# Nanobody substitutions against a Streptomyces RICIN domain-containing protein

Target, a RICIN domain-containing protein from Streptomyces: MRINTARIAKVLGTAALAPVLALTMTTAAHADGDVHWVHRDSGKALMVTWAGNHPDDVTVSYSSDVWTQWHDVHQGDGSWLEKSSADTGYCLTAYTDHDAYMEPCSGNNWQRWDEISVGGGNWKLRNRQTRECLDSNGNSVYMHECNDGNKYQLWY

Starting nanobody (VHH): QVQLQESGGGLVQSGGSLRLSCAASRNILSRWNMGWYRQAPGNQRELVASISSGGSTNYVDSVKGRFTISRDIAENTVYLQMNSLNPEDTAVYYCKGSKINGYETVEYWGKGTQVTVSS

Structure prediction before any mutation:
């Protein structure tokens, strides 16, 4: 099972060490990397699923393969895109009604994520448009109001 | 924020056929459960046919063998092929989309399309 080495590099270079205002636009000093976003509470990784011949939705799985692998791409405004390593033309996307799924990468705020370090090697993924955090009950993936004490929103 | 728009209703003679369409405003068909419901005057709205996100179909007994639900994911459209129509099929037909997003059910309904079957 692959270990998320890019997350370690992001911890060292992430703007999350900066004040909560996150004012820096400087590029984090880490290489572009493939990551797995492992859900702390369930131990399952964020996984893309397909409809037809392209990425469509997300779930969580104990798998560790290209379907659970994400290309983590820093953006000029300090946010990140999460591209599926199974098809880098598709990005993790939030939408209304707490929806989380896959769309073609456009770079709009529905696809931009703040990666917020919360200690212990844990991160919250907060969407720039919805301001909600990526959350899971161990069976599905969705968006939920960000809450500092909510371990269902912790990813490593 | 999902909008569902039905079309294809109208007046048809007994024994005839109609195909209803339900166009979704965004790509939801492979991720949501979709269904057709109908409501005749004075009656409660009832399920007619459903298709799960995984493609499994279900039908109420009164339409089995006559109606077929299907979908075109690329066109974001769900269909109801209605054959061998009889006057008891007269109703407003509604498209429904639903998904459980971890802790709540999200539902959207179309505005409905009238189907009238004359003798």
């Amino acid at each position: 099972m692959r270990i998320n080495t890019a997350r370690i590099a992001k911890v060292l270079g992430t703007a999350a060490l900066a004040p909560v205002l996150a004012l820096t636009m400087t590029t984090a000093a880490h290489a572009d990397g493939d990551v797995h976003w492992v859900h702390r509470d369930s131990g399952k990784a964020l996984m893309v699923t397909w409809a037809g011949n392209h990425p469509d939705d997300v779930t969580v799985s104990y798998s560790s393969d290209v379907w659970t692998q994400w290309h983590d791409v820093h953006q000029g405004d300090g946010s990140w895109l999460e591209k599926s390593s199974a098809d880098t033309g598709y990005c993790l996307t939030a939408y209304t009604d707490h929806d989380a799924y896959m769309e073609p990468c456009s770079g709009n705020n529905w696809q931009r994520w703040d990666e917020i370090s919360v200690g212990g090697g844990n991160w919250k993924l907060r969407n720039r448009q919805t301001r909600e955090c990526l959350d899971s009950n161990g069976n599905s993936v969705y968006m939920h109001e960000c809450n500092d004490g909510n371990k269902y929103q912790l990813w490593y | 924020q999902v909008q569902l728009q039905e079309s294809g209703g109208g007046l048809v003679q007994s024994g005839g056929s109609l195909r209803l369409s339900c166009a979704a405003s965004r790509n939801i068909l492979s991720r949501w459960n979709m269904g057709w419901y109908r409501q005749a005057p004075g009656n409660q709205r009832e399920l007619v046919a459903s298709i799960s996100s995984g493609g499994s179909t279900n039908y109420v007994d009164s339409v089995k063998g006559r109606f077929t639900i299907s979908r075109d994911i690329a066109e974001n459209t769900v269909y109801l092929q209605m054959n061998s129509l009889n006057p008891e099929d007269t109703a407003v037909y509604y498209c429904k989309g639903s998904k459980i997003n971890g802790y709540e059910t999200v539902e959207y309904w179309g505005k409905g399309t009238q189907v009238t079957v004359s003798s």

The target site mixed acidic residues (Asp56, Asp57, Asp97, Asp99) with aromatic ones (Tyr95, His98, Tyr101, Tyr142, His144), mostly on strands. The nanobody met it through its CDR1 and CDR3 loops.

Structures and binding outcomes alike were computed by a prediction model, not measured. Numbering is sequential along each chain, and substitutions always refer to the binder. The parent is the best design at that point.

## 1. Ser30Tyr + Asn101His

In the starting binder, Ser30 (CDR1) hydrogen-bonded to target Asp56, and Asn101 (CDR3) to the backbone of target Asp97. The variant ranked lower and was dropped. It could not be placed reliably on the target. Losing these polar contacts may have mattered, but neither substitution was tested alone.

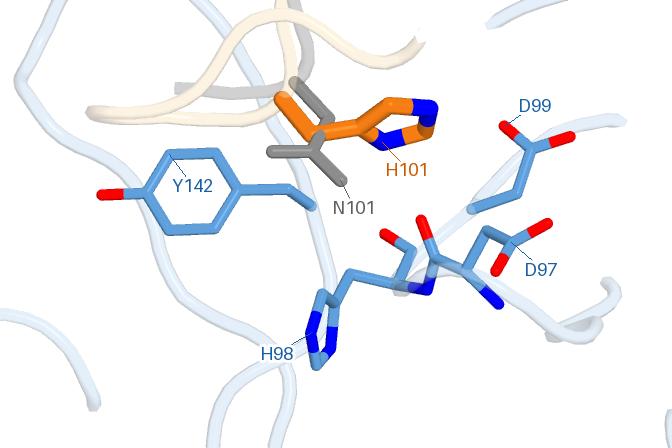
Asn101His near target Asp97, His98, Asp99 and Tyr142, with the old side chain gray, the new one orange and target residues blue. Only one of the repeated predictions is pictured each time, with dashes for its possible hydrogen bonds; the description keeps to bonds found in a majority of the models.

## 2. Ile100Asn + Glu104Tyr

In CDR3, Ile100 had no lasting contact, and Glu104 only grazed target His98. The calculation strongly favored this variant, which became the parent.

Binder Asn100 also stayed off the target, while Tyr104 lay against target His98 and Tyr142 and hydrogen-bonded to His144. The backbones of binder Gln1 and Asn101 gained hydrogen bonds to target Tyr95 and Ser140, respectively, and Asn101 released target Asp97. Binder Arg26 moved its salt bridge from target Asp99 to Glu103. A ring plausibly suited this aromatic patch better than a carboxylate, though Ile100Asn may also have contributed by reshaping the loop.

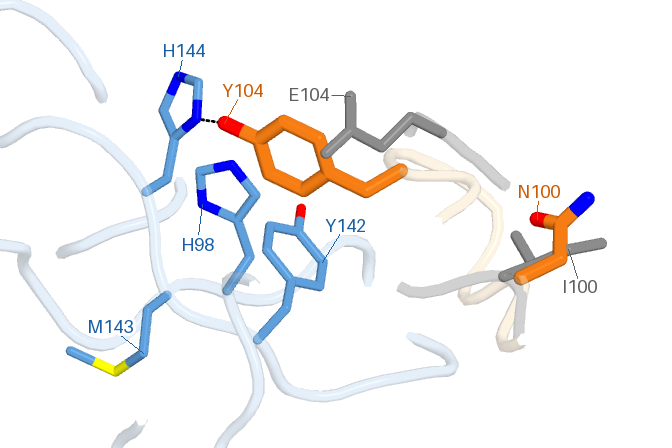
Glu104Tyr and Ile100Asn with target His98, Tyr142, Met143 and His144.

## 3. Leu29Val + Ser56Ile

Neither binder Leu29 (CDR1) nor Ser56 (CDR2) touched the target consistently. The variant ranked higher, and both substitutions were carried forward.

The new side chains made no stable contacts either. However, binder Arg26 exchanged target Glu103 for salt bridges with Asp97 and Asp99, and binder Asn27 picked up a hydrogen bond to target Asp56. An indirect adjustment of CDR1 was possible, but no direct contact explained the gain.

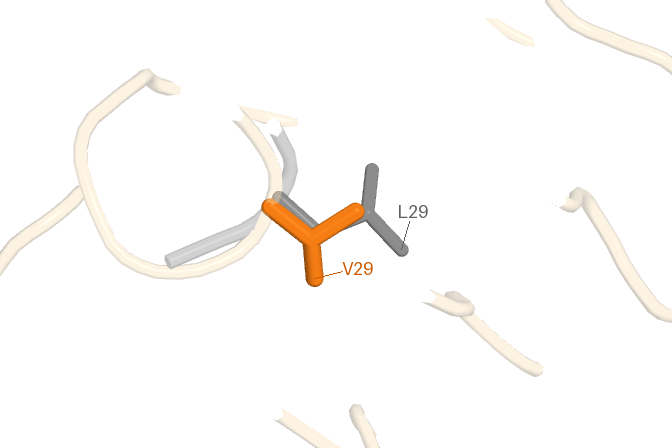
Leu29Val, with no target residue near enough to draw.

## 4. Arg26Trp + Tyr104Ser

Binder Arg26 (CDR1) rested on target Tyr95 and Tyr101 and paired with Asp97 and Asp99; binder Tyr104 engaged target His98 and His144. The variant ranked far lower, so the parent stood.

Trp26 still lay against the target tyrosines and hydrogen-bonded to Tyr101, but could form no salt bridges. Ser104 lost touch with the target, although binder Tyr103 took up His98. Lost charge at 26 and lost reach at 104 were both plausible costs.

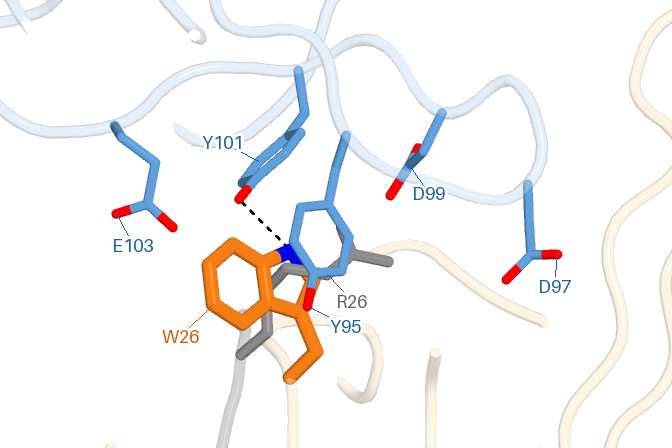
Arg26Trp among target Tyr95, Asp97, Asp99, Tyr101 and Glu103.

## 5. Tyr103Ser + Tyr108Lys

In CDR3, Tyr103 leaned on target Tyr142 and His144, while Tyr108 packed against and hydrogen-bonded to target Asp97. The pair was strongly disfavored and set aside.

Ser103 touched and hydrogen-bonded to target Tyr142 but no longer reached His144. Lys108 formed a salt bridge with target Asp97, which in turn lost its contacts with binder Arg26 and Trp32. The new charge pair apparently replaced existing interactions while aromatic packing was given up.

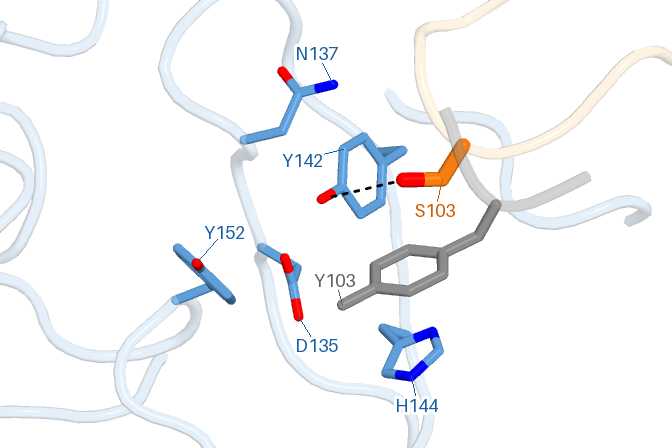
Tyr103Ser near target Asp135, Asn137, Tyr142 and His144.

## 6. Asn101Leu + Tyr104Arg

Binder Asn101 touched target Tyr142 and hydrogen-bonded through its backbone to Ser140; binder Tyr104 met target His98 and His144. The variant ranked about level with the parent, which was kept.

Leu101 nestled against target His98 and Tyr142, and Arg104 both touched and hydrogen-bonded to His98. Binder Arg26 switched from the target aspartates to Glu103, binder Arg31 lost its bridge to target Asp57, and binder Trp32 gained a hydrogen bond to target Asp99. Gains and losses may have cancelled, with a long arginine partly standing in for the ring.

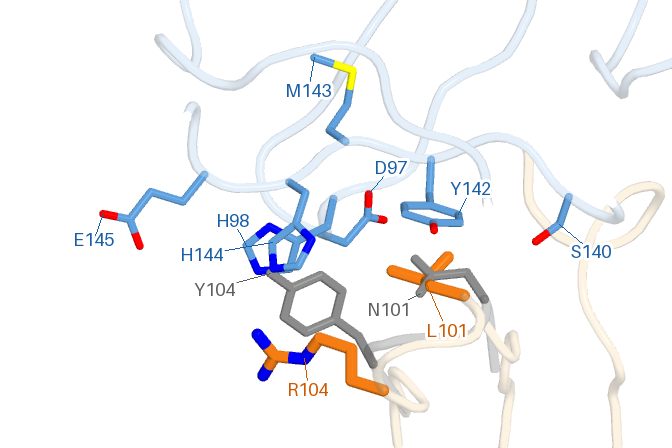
Asn101Leu and Tyr104Arg with target Asp97, His98, Ser140, Tyr142 and His144.

## 7. Arg31Pro + Lys99Glu

Binder Arg31 (CDR1) and Lys99 (CDR3) each formed salt bridges with target Asp57 and Asp99, and Arg31 also lay along target Asp56 and Tyr101. Ranking far lower, the variant was discarded. No dependable pose emerged. Removing one positive charge and reversing another probably left the acidic cluster unmatched, and proline may have distorted CDR1.

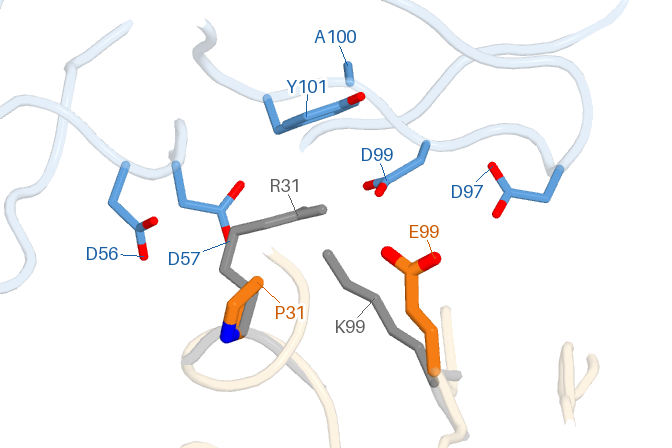
Arg31Pro and Lys99Glu laid onto the parent's pose, near target Asp56, Asp57, Asp97, Asp99 and Tyr101.

## 8. Arg26Lys + Asn101Arg

Binder Arg26 spanned target Tyr95, Tyr101, Asp97 and Asp99, while binder Asn101 sat by target Ser140 and Tyr142. The calculation heavily disfavored the variant, leaving the parent in place.

Lys26 kept target Tyr95 but paired with Glu103 instead of the aspartates. Arg101 touched target His98 and Tyr142 and bridged to Asp99, which lost its bridge to binder Lys99. Lysine may have been a poor replacement for arginine's flat, branched tip, or Arg101 may have competed for an acid already paired.

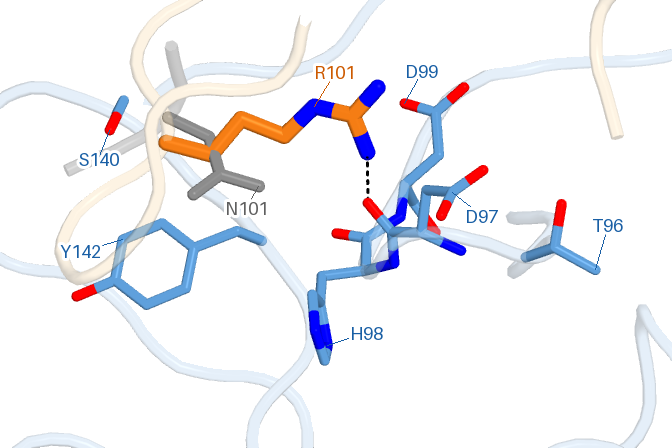
Asn101Arg beside target Asp97, His98, Asp99, Ser140 and Tyr142.

## 9. Arg26Leu + Tyr103Phe

Binder Arg26 combined tyrosine packing with bridges to target Asp97 and Asp99; binder Tyr103 lay on target Tyr142 and His144. This variant ranked much lower and was not kept.

Phe103 preserved the ring's packing, whereas Leu26 held only target Tyr95, and binder Lys99 lost target Asp57. The contacts suggested the missing arginine as the larger cost, without isolating it.

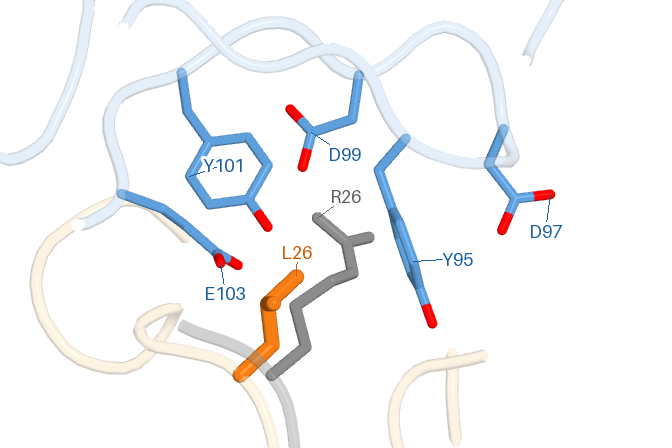
Arg26Leu with target Tyr95, Asp97, Asp99, Tyr101 and Glu103.

## 10. Arg31Leu + Tyr104Phe

Binder Arg31 paired with target Asp57 and Asp99, and binder Tyr104 covered target His98 and hydrogen-bonded to His144. The variant was strongly disfavored, and the parent remained. Its placement was uncertain. Both substitutions removed polar groups, and leucine would likely have faced carboxylates that it could not satisfy.

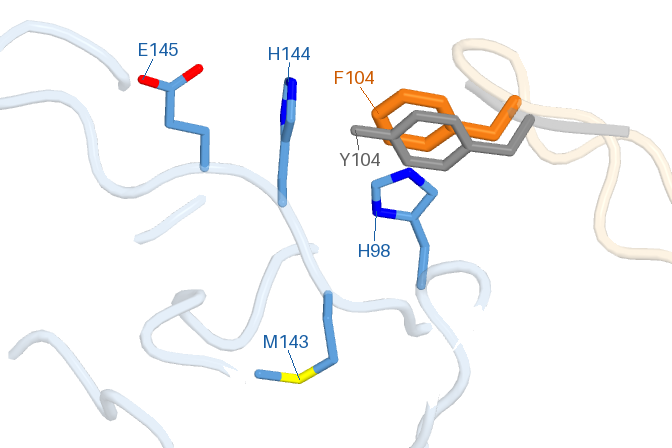
Tyr104Phe near target His98, Met143, His144 and Glu145.

## 11. Arg26Ser + Arg31His

These CDR1 arginines shared target Asp99 and Tyr101, with Arg26 also bridging to target Asp97 and Arg31 to target Asp57. The variant ranked far below the parent and was dropped. The model found no convincing arrangement for it. Serine and a mostly neutral histidine presumably lacked the reach and charge to engage the aspartates.

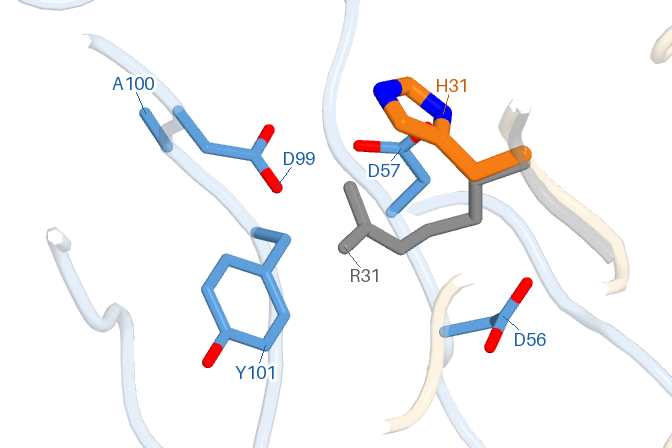
Arg31His laid onto the parent's pose, beside target Asp56, Asp57, Asp99 and Tyr101.

## 12. Arg31Lys + Asn101Tyr

Besides its salt bridges, binder Arg31 packed against target Asp56, Asp57 and Tyr101; binder Asn101 contacted target Ser140 and Tyr142. The calculation strongly disfavored the pair, and neither was retained. The pose was too uncertain to read. Charge alone may have been insufficient at 31, although the bulkier residue at binder position 101 could also have interfered.

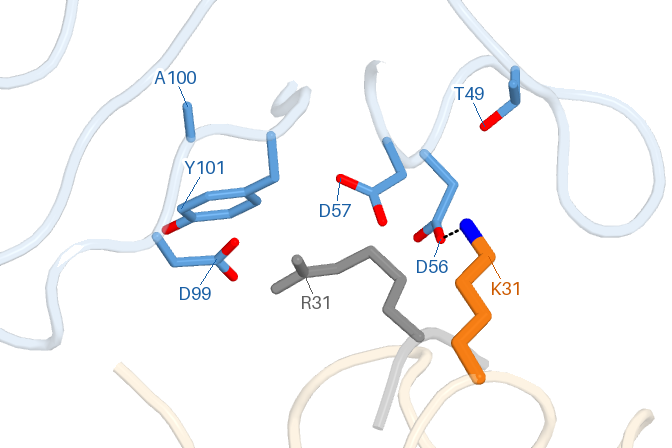
Arg31Lys near target Asp56, Asp57, Asp99 and Tyr101.

## 13. Arg31Lys + Lys99Leu

Binder Arg31 and Lys99 converged from separate loops on target Asp57 and Asp99. The variant ranked far lower, leaving the parent unchanged. No trustworthy complex was predicted. A lone lysine offers fewer hydrogen-bond donors and less charge than the original pair, which probably left the aspartates poorly matched.

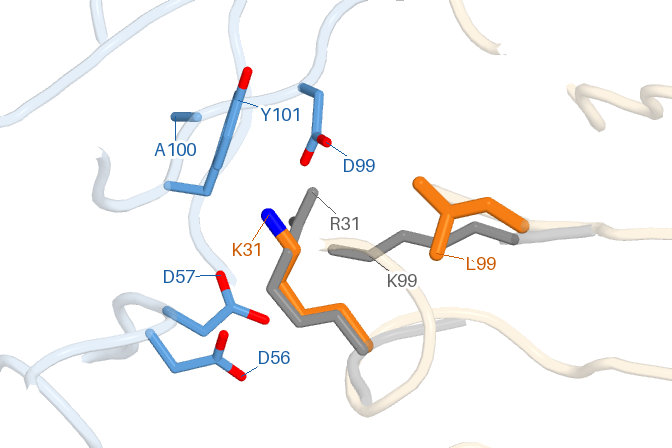
Arg31Lys and Lys99Leu laid onto the parent's pose, with target Asp56, Asp57, Asp99 and Tyr101.

## 14. Arg26Thr + Asn101Asp

Binder Arg26 engaged target Tyr95, Tyr101, Asp97 and Asp99, and binder Asn101 met target Ser140 and Tyr142. The variant was disfavored and not carried forward.

Thr26 retained only target Tyr95. Asp101 touched target Ser140 and hydrogen-bonded through its backbone to Asn137. Binder Tyr104 gained target Tyr142, while binder Lys99 lost target Asp57. The new CDR3 contacts may have partly offset the lost salt bridges, but similar ones appeared in variant 9, so the contacts did not explain this milder drop.

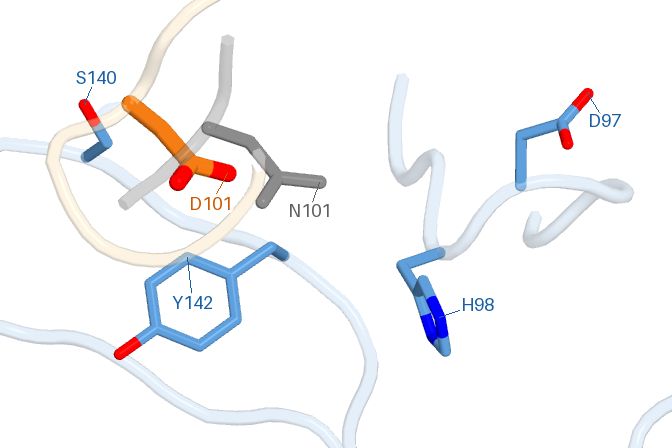
Asn101Asp beside target Asp97, His98, Ser140 and Tyr142.

## 15. Ser30Tyr + Lys99Tyr

Binder Ser30 hydrogen-bonded to target Asp56, and binder Lys99 bridged target Asp57 and Asp99. The variant ranked much lower and was set aside.

Tyr30 rested on target Ala51 instead, and Tyr99 merely brushed target Val141 and Tyr142. Binder Ile73 and Asn27 gained packing against target Ala51 and Tyr101, respectively, but this apparently could not replace the polar contacts with the acids.

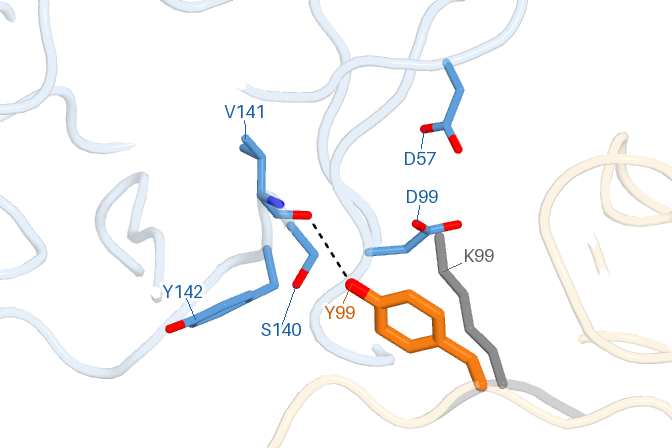
Lys99Tyr with target Asp57, Asp99, Ser140, Val141 and Tyr142.

## The resulting design and what the target wants

Variant 3 was the best overall, carrying Leu29Val + Ser56Ile + Ile100Asn + Glu104Tyr. It ranked far above the starting nanobody, and its interface was predicted with moderate confidence.

Final sequence: QVQLQESGGGLVQSGGSLRLSCAASRNIVSRWNMGWYRQAPGNQRELVASISSGGITNYVDSVKGRFTISRDIAENTVYLQMNSLNPEDTAVYYCKGSKNNGYYTVEYWGKGTQVTVSS

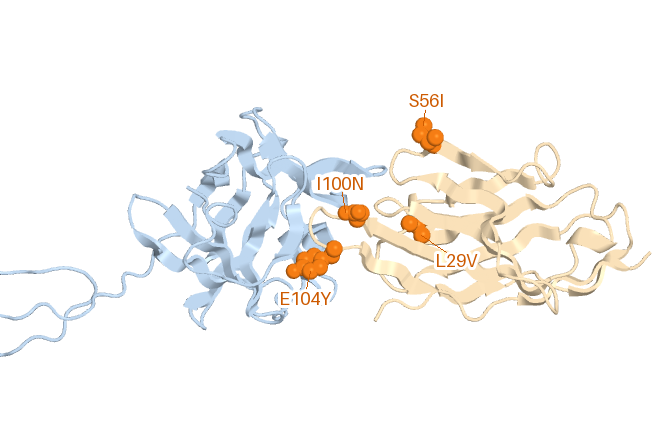
The final complex, with the target pale blue, the binder pale orange and side chains that differ from the start as orange spheres.

The predictions favored positive side chains on the target's acidic cluster: binder Arg26 against target Asp97 and Asp99, and binder Arg31 and Lys99 against target Asp57 and Asp99. The arginines also packed against target tyrosines, and the binder's small polar Asn27 and Ser30 met target Asp56. In CDR3, the predictions favored large side chains, with Tyr103 and Tyr104 covering target His98, Tyr142 and His144. Binder Trp32, Val106 and Tyr108 surrounded target Asp97. Leucine at binder position 101 was tolerated together with arginine at 104.

The changes to avoid were replacements of binder Arg26, Arg31 or Lys99, since every variant containing one ranked lower, even with lysine in place of arginine. Variants with serine at binder 103 or 104, lysine at 108 or tyrosine at 30 were also disfavored. Because all substitutions came in pairs, these preferences for single positions remain inferences.